# Sequence edits to a minibinder against CheW

CheW is a bacterial chemotaxis protein that couples chemoreceptors to the kinase CheA. The site considered here consists mainly of β-strands, with a neighbouring helix and loops, and carries both nonpolar and charged side chains.

Target sequence: MAKLDQQQNNLSRIEGKYLMFSLNGEEYGIGILKVKEIIGIMPVTTIPQTPDFVKGVFNLRGKVIPVIDLKVCFGMPSGDYNDRTAIIVTELKTETQLHTMGMVVDSVSEVKPIKAGEIGAPPAFGVSVAVGCILGMAKSDGKVRILLNIDKVLKNEETASLDQAA

Starting binder, 89 residues: MYTMRIFKNPDKPDSALVSLTDEDNGERFLINFDVKDKDYFYVRNDEELDFDTAEDLLEDLRKYIDDDDVYDEIRRLFEDLKEAYEELQ

Predicted starting complex, target first:
Amino acid sequence: MAKLDQQQNNLSRIEGKYLMFSLNGEEYGIGILKVKEIIGIMPVTTIPQTPDFVKGVFNLRGKVIPVIDLKVCFGMPSGDYNDRTAIIVTELKTETQLHTMGMVVDSVSEVKPIKAGEIGAPPAFGVSVAVGCILGMAKSDGKVRILLNIDKVLKNEETASLDQAA
Amino acid sequence: MYTMRIFKNPDKPDSALVSLTDEDNGERFLINFDVKDKDYFYVRNDEELDFDTAEDLLEDLRKYIDDDDVYDEIRRLFEDLKEAYEELQ
Repeated sequence: MAKLDQQQNNLSRIEGKYLMFSLNGEEYGIGILKVKEIIGIMPVTTIPQTPDFVKGVFNLRGKVIPVIDLKVCFGMPSGDYNDRTAIIVTELKTETQLHTMGMVVDSVSEVKPIKAGEIGAPPAFGVSVAVGCILGMAKSDGKVRILLNIDKVLKNEETASLDQAA
Repeated sequence: MYTMRIFKNPDKPDSALVSLTDEDNGERFLINFDVKDKDYFYVRNDEELDFDTAEDLLEDLRKYIDDDDVYDEIRRLFEDLKEAYEELQ
């Protein structure tokens, strides 16, 4: 009994509404409550001596927000921006801090409710997307989407780079 | 004053996601319309509210949006989505 209740509680922690976005034709999702704002691509101020995944910073209502390129974080080819390119402003929680960051994505499409029964195990092919940041694979509407734990997308040293850029 | 952006899935002409920010106080909304799936909700300041109809969502949203032009633009968006759904039938 206790084991079944734990399994069901773990799956129910993952179910919920996800903001869906695209990177190189693959669909990804993050929990909607992690999203603060979605904006179109805009010029950022580049910061010297930051890692390649840090595109720069921009000012959002008086707050300096670092912008990262998720494709670079995942070791994917990056491309030119277009009118579908968006920045997802999110909060990322580490052991000691909350960080606000913008993430560049190819497009934002929808918010989709994902139920526990639609979530399967991560695929074995997660080389470009670290296994530790994948909550699961959602199968819905004939599509397969990678659900991300945004708090684990960056390594500890990468998170420190956000602090220096801001 | 508000900043509004509309995000669309090209495969779903009857749905849209709206990001709306009140620039004066920083209040933020993510507003979802999906006519086919009847999925009407918004997230306001990290709290989600679901509605049975888009009309109920719009009526509730009126409490927070005092700019008639912005409110009417959101209403017109829903009417356009409804038309798109009818054309798919």

All structures and changes in binding described here are computational predictions, not laboratory measurements. Each variant is compared with the parent sequence, meaning the best design up to that point. Target residues are marked as CheW, and all others belong to the binder.

## S19→D

The edit S19→D, in strand 2, ranks worse than the parent sequence. Both serine and aspartate hydrogen-bond to the backbone of CheW I38, but aspartate also presses a negative charge against CheW E37. That glutamate loses its hydrogen bond with T21, although it gains a salt bridge with R5. Repulsion between the carboxylates is a plausible cause, and S19 is retained.

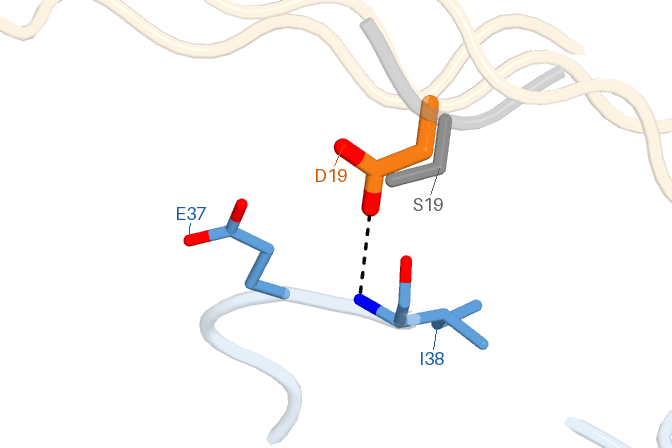
S19→D beside CheW E37 and I38, with the old side chain in gray, the new one in orange and target residues in blue. The close-ups each come from a single predicted structure, whose polar contacts are dashed; the text follows the consensus of the predictions, so the two can differ.

## L17→F, L30→P and F41→V

Together, L17→F, L30→P and F41→V, in strands 2, 3 and 4, are predicted to be very harmful. In the parent sequence, L17 touches CheW V111, L30 rests on CheW I32, V35 and I38, and F41 meets CheW K17 and V111. The variant cannot be placed reliably on the target, so its contacts are unknown. Proline lacks a backbone NH and may disrupt the sheet, but no edit can be singled out. All are discarded.

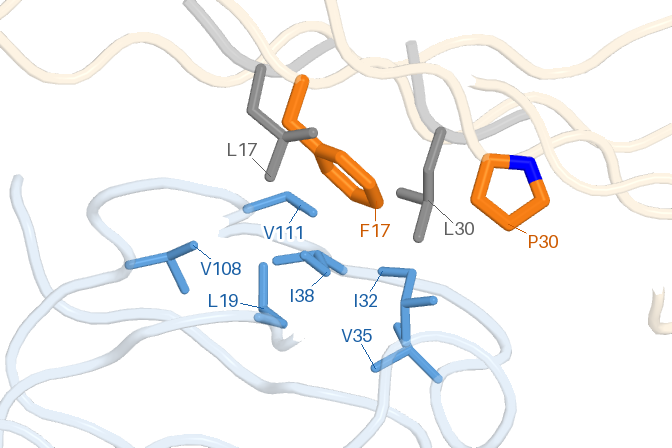
L17→F and L30→P with CheW L19, I32, V35, I38, V108 and V111.

## D46→I

For the loop edit D46→I, the predicted effect is strongly negative. D46 forms a salt bridge with CheW K36, whereas the variant has no dependable binding geometry. The contacts alone do not establish a cause, and a hydrophobic, β-branched residue may simply suit this loop poorly. D46 stays.

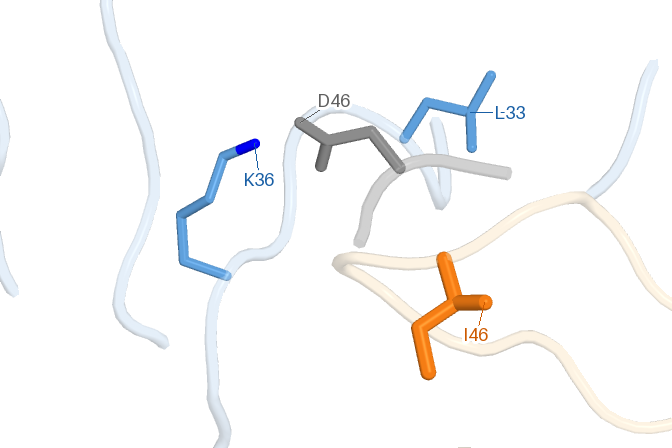
D46→I near CheW L33 and K36, with the variant superimposed on the earlier design's pose.

## L30→A, E48→D and D50→E

With L30→A in strand 3 and E48→D and D50→E in strand 5, the modelled interface deteriorates sharply. Both acidic positions keep their salt bridges to CheW K17. Alanine still reaches CheW I32, but no longer CheW V35 or I38, and N9 loses its hydrogen bonds to CheW S109 and E110. Lost nonpolar packing is a likely explanation, although L30→A is not tested alone. The parent sequence is unchanged.

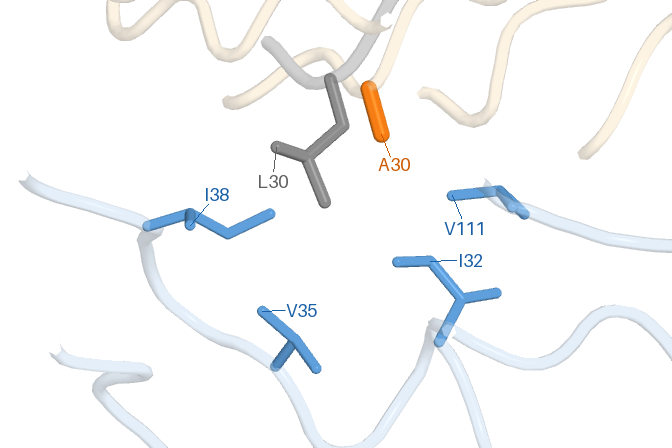
L30→A facing CheW I32, V35, I38 and V111.

## R5→F, K8→G and E59→A

The variant carrying R5→F in strand 1, K8→G in the following loop and E59→A in helix 1 ranks better. Phenylalanine covers CheW I39 and G40, as arginine does. Position 8 only grazes CheW V108 and S109 in either form, and position 59 has no persistent target contact. Nearby, F7 gains packing against CheW I39, and S19 against CheW I38. An aromatic ring may suit this nonpolar surface better than a charged group, but the contributions cannot be separated. All three edits enter the parent sequence.

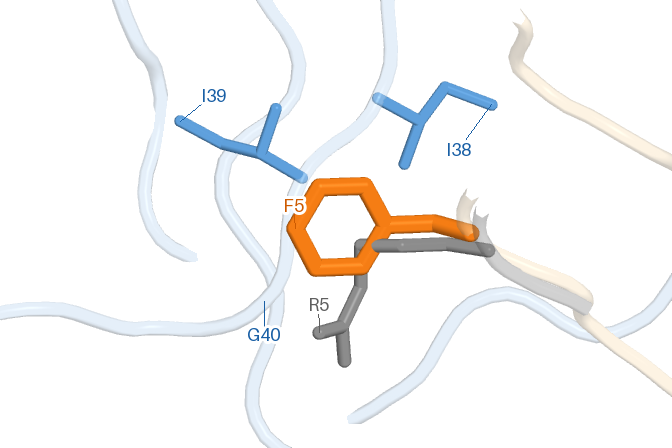
R5→F beside CheW I38, I39 and G40.

## K12→I, D37→N and F41→I

The loop edits K12→I and D37→N, combined with F41→I in strand 4, leave the ranking about the same. Position 12 loses its salt bridge to CheW E110, and N37 adds only marginal contact. Position 41 stays against CheW K17 while exchanging CheW V111 for CheW P113. D39 loses its salt bridge to CheW K17, but N32 gains packing and a hydrogen bond with CheW V111. Gains and losses may offset one another, and the edits are not kept.

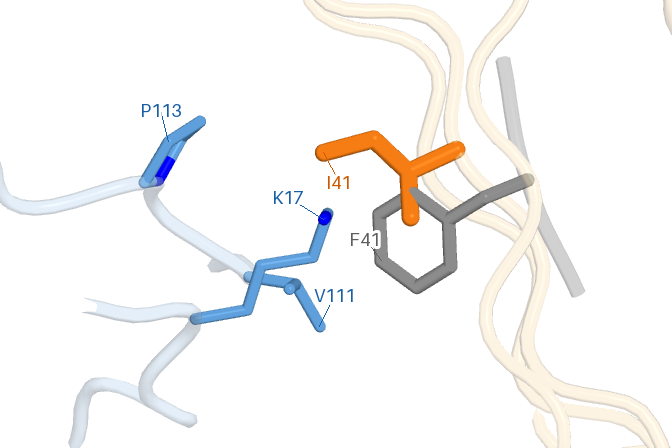
F41→I with CheW K17, V111 and P113.

## L17→M

In strand 2, L17→M is predicted to be harmful. Methionine preserves leucine's contact with CheW V111 and extends to CheW L19 and I38, so lost contacts do not explain the result. The longer, more flexible chain may be costly to hold in place or may crowd the interface. It is not adopted.

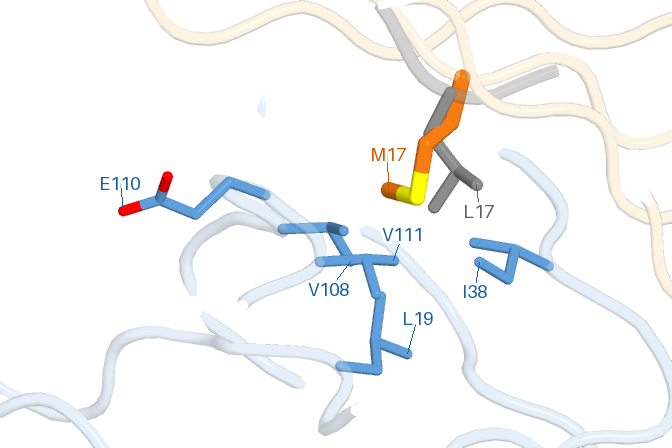
L17→M among CheW L19, I38, V108, E110 and V111.

## L17→V

The modelled interface improves with L17→V. Valine keeps the contact with CheW V111 and adds CheW E110. Elsewhere, F7 reaches CheW A86, F41 reaches CheW I32, and the G8 backbone hydrogen-bonds to CheW R84. A compact, β-branched residue favors strand geometry and may let the surfaces settle closer, which would also fit the methionine result. V17 joins the parent sequence.

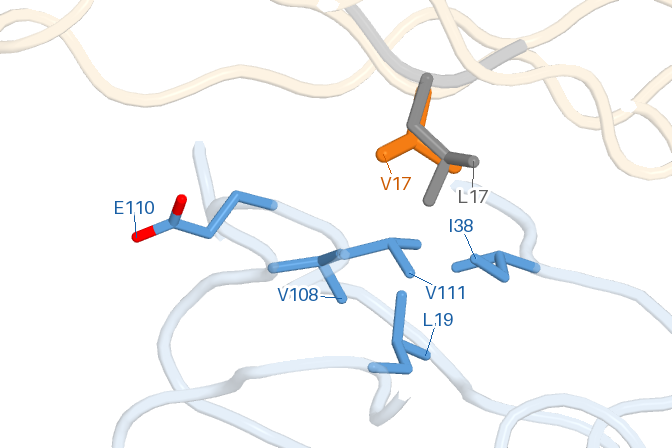
L17→V among CheW L19, I38, V108, E110 and V111.

## G26→Q

G26→Q, in strand 3, has a negative predicted effect. Glycine brushes CheW R61, while glutamine finds no lasting partner. Contacts also shift along strand 1, where F5 trades CheW G40 for CheW I38, and F7 leaves CheW I38 and I39 for CheW S109 and E110. This suggests an indirect effect, perhaps through a backbone shape that glycine adopts more easily. G26 is retained.

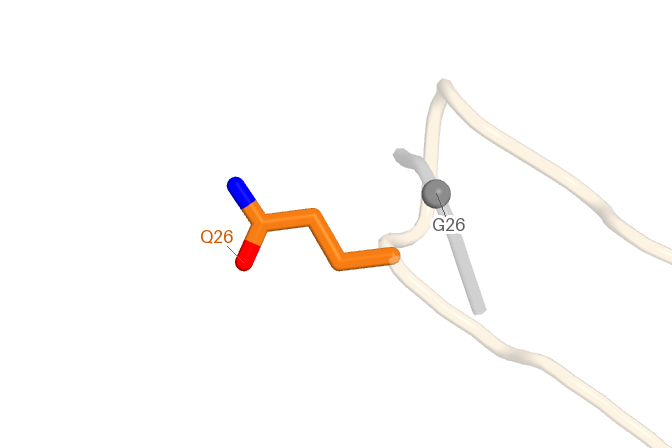
G26→Q with the old binder superimposed on the new pose and no target residue near enough to be drawn.

## T21→V, D66→T and L88→R

Combining T21→V in strand 2, D66→T in a loop and L88→R in helix 2 is predicted to be neutral. Valine replaces threonine's hydrogen bond to CheW E37 with packing against CheW E37 and R61. R28 exchanges its salt bridge to CheW E37 for a hydrogen bond to the backbone of CheW K36. Positions 66 and 88 make no consistent target contact before or after. None of the edits is carried forward.

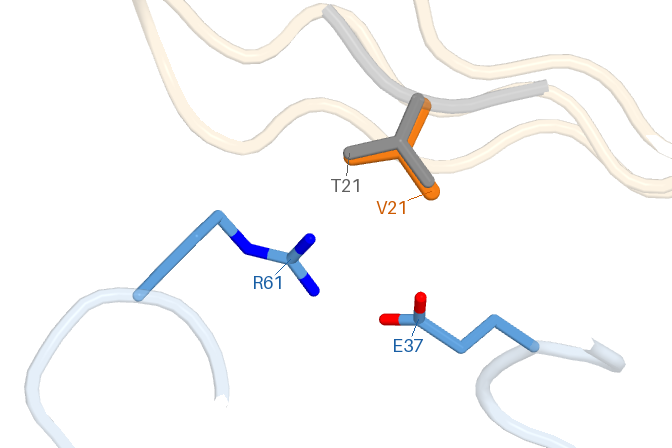
T21→V, from the combined variant, beside CheW E37 and R61.

## T21→V

On its own, T21→V ranks about level with the parent sequence. The hydrogen bond to CheW E37 again gives way to packing against CheW E37 and R61. Valine resembles threonine in shape, so the hydroxyl appears dispensable when that shape is preserved. T21 remains.

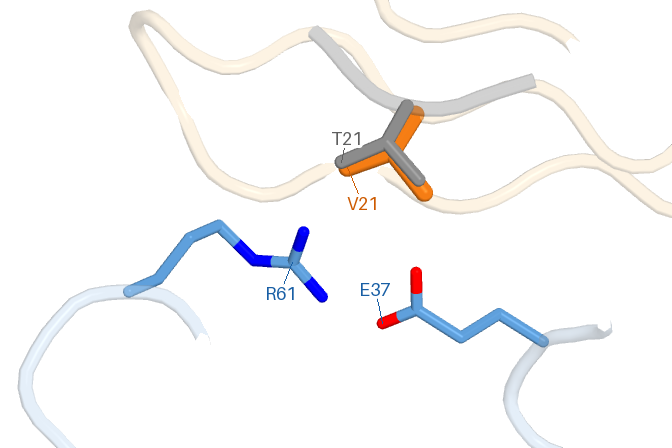
T21→V alone, beside CheW E37 and R61.

## F78→Y

The predicted effect of F78→Y, in helix 2, is negligible. Neither ring engages the target steadily, which plausibly explains why the added hydroxyl matters little. The parent sequence keeps F78.

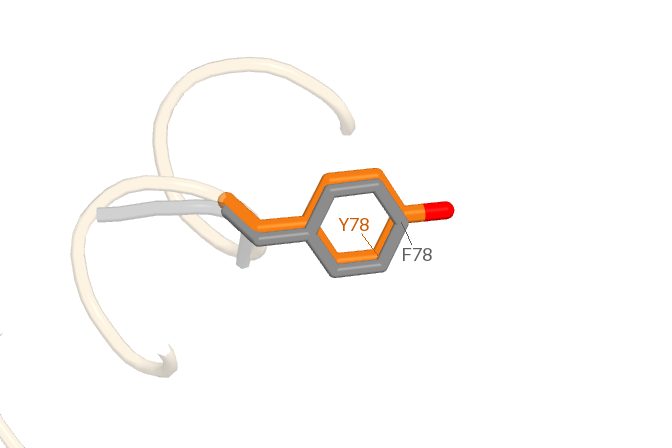
F78→Y, with no target residue near enough to be drawn.

## D11→E, T21→V and L30→I

With the loop edit D11→E and the strand edits T21→V and L30→I, the modelled interface neither improves nor deteriorates appreciably. Position 11 gains a salt bridge to CheW K143, and V21 packs as before, while R28 and D39 lose salt bridges to CheW E37 and K17, respectively. Isoleucine preserves leucine's contacts with CheW I32, V35 and I38, suggesting that aliphatic bulk matters more here than exact branching. The variant is set aside.

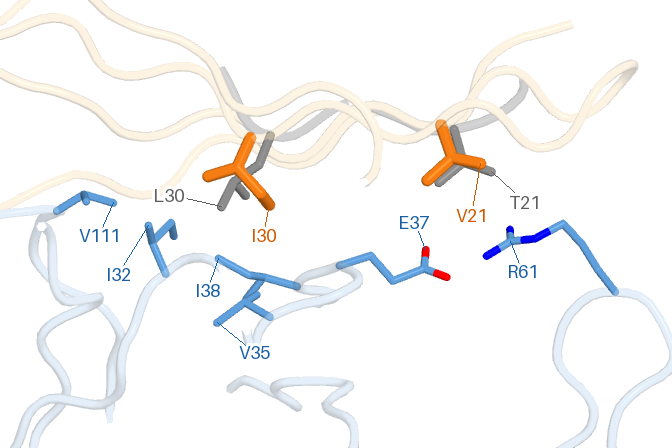
L30→I and T21→V with CheW I32, V35, E37, I38, R61 and V111.

## D46→G

D46→G is predicted to be harmless but brings no gain. Glycine gives up the salt bridge to CheW K36 and only skims CheW L33. The bridge therefore appears dispensable, and the earlier isoleucine result more likely reflects a poor fit to the loop, although the parent sequences differ. D46 is kept.

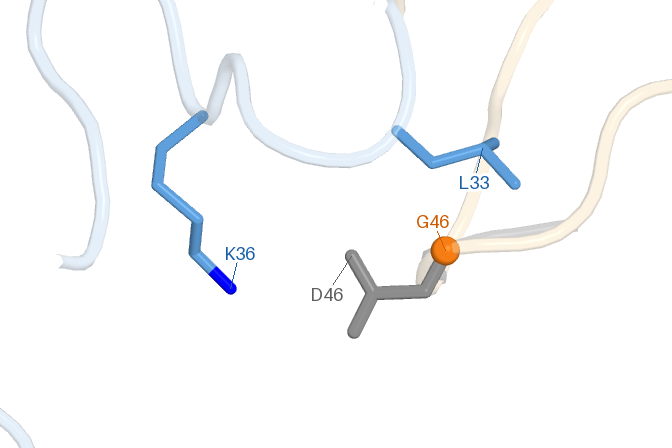
D46→G near CheW L33 and K36.

## F7→V, N9→S and E48→A

The ranking changes little with F7→V in strand 1, N9→S in the adjoining loop and E48→A in strand 5. Valine holds CheW I38 and V108 but loses CheW I39 and A86. Serine stays against CheW S109 without the backbone hydrogen bond, and alanine gives up the salt bridge to CheW K17. F5 gains contact with CheW I38, which may partly compensate, but the contacts do not fully explain this tolerance. The edits are not adopted.

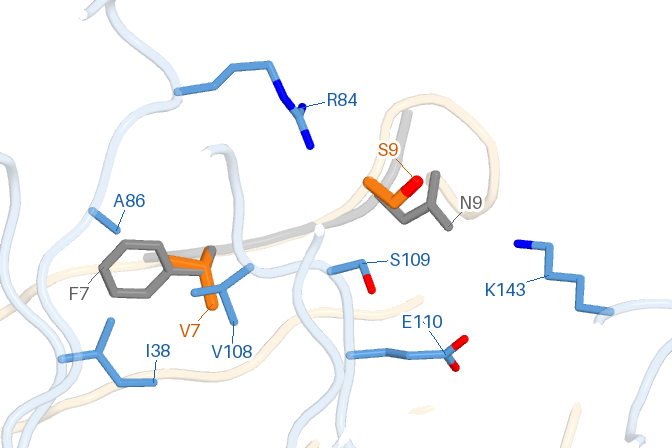
F7→V and N9→S with CheW I38, R84, A86, V108, S109, E110 and K143.

## Final design

The best design overall carries R5→F, K8→G, L17→V and E59→A. It ranks better than the starting binder, and its interface is predicted with confidence.

Final sequence: MYTMFIFGNPDKPDSAVVSLTDEDNGERFLINFDVKDKDYFYVRNDEELDFDTAEDLLADLRKYIDDDDVYDEIRRLFEDLKEAYEELQ

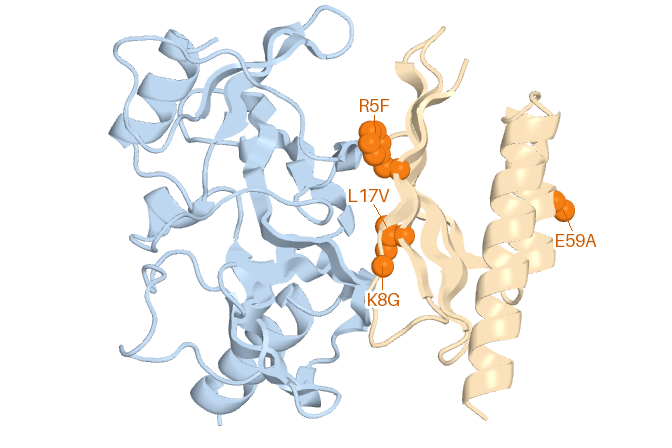
The final complex, with CheW in pale blue, the binder in pale orange and side chains that differ from the start as orange spheres.

## What the predictions favor against CheW

The predictions favor a binder sheet that lays nonpolar side chains over CheW I32, V35, I38, I39, V108 and V111. Position 30 suits leucine or isoleucine, and position 17 does best with compact valine, the only improvement traced to a single edit. Phenylalanine at position 5 is supported as part of a combination. Positions 7 and 41 extend the nonpolar face and accept smaller branched residues in the combinations tried.

The surrounding polar contacts appear more negotiable, since those of N9, K12, T21, D46 and E48 are each lost in variants that rank about the same. The predictions argue against aspartate at position 19 beside CheW E37, methionine at 17, glutamine in place of G26 and isoleucine in the loop at 46. Alanine and proline at position 30 are also best avoided, although that evidence comes from combined edits.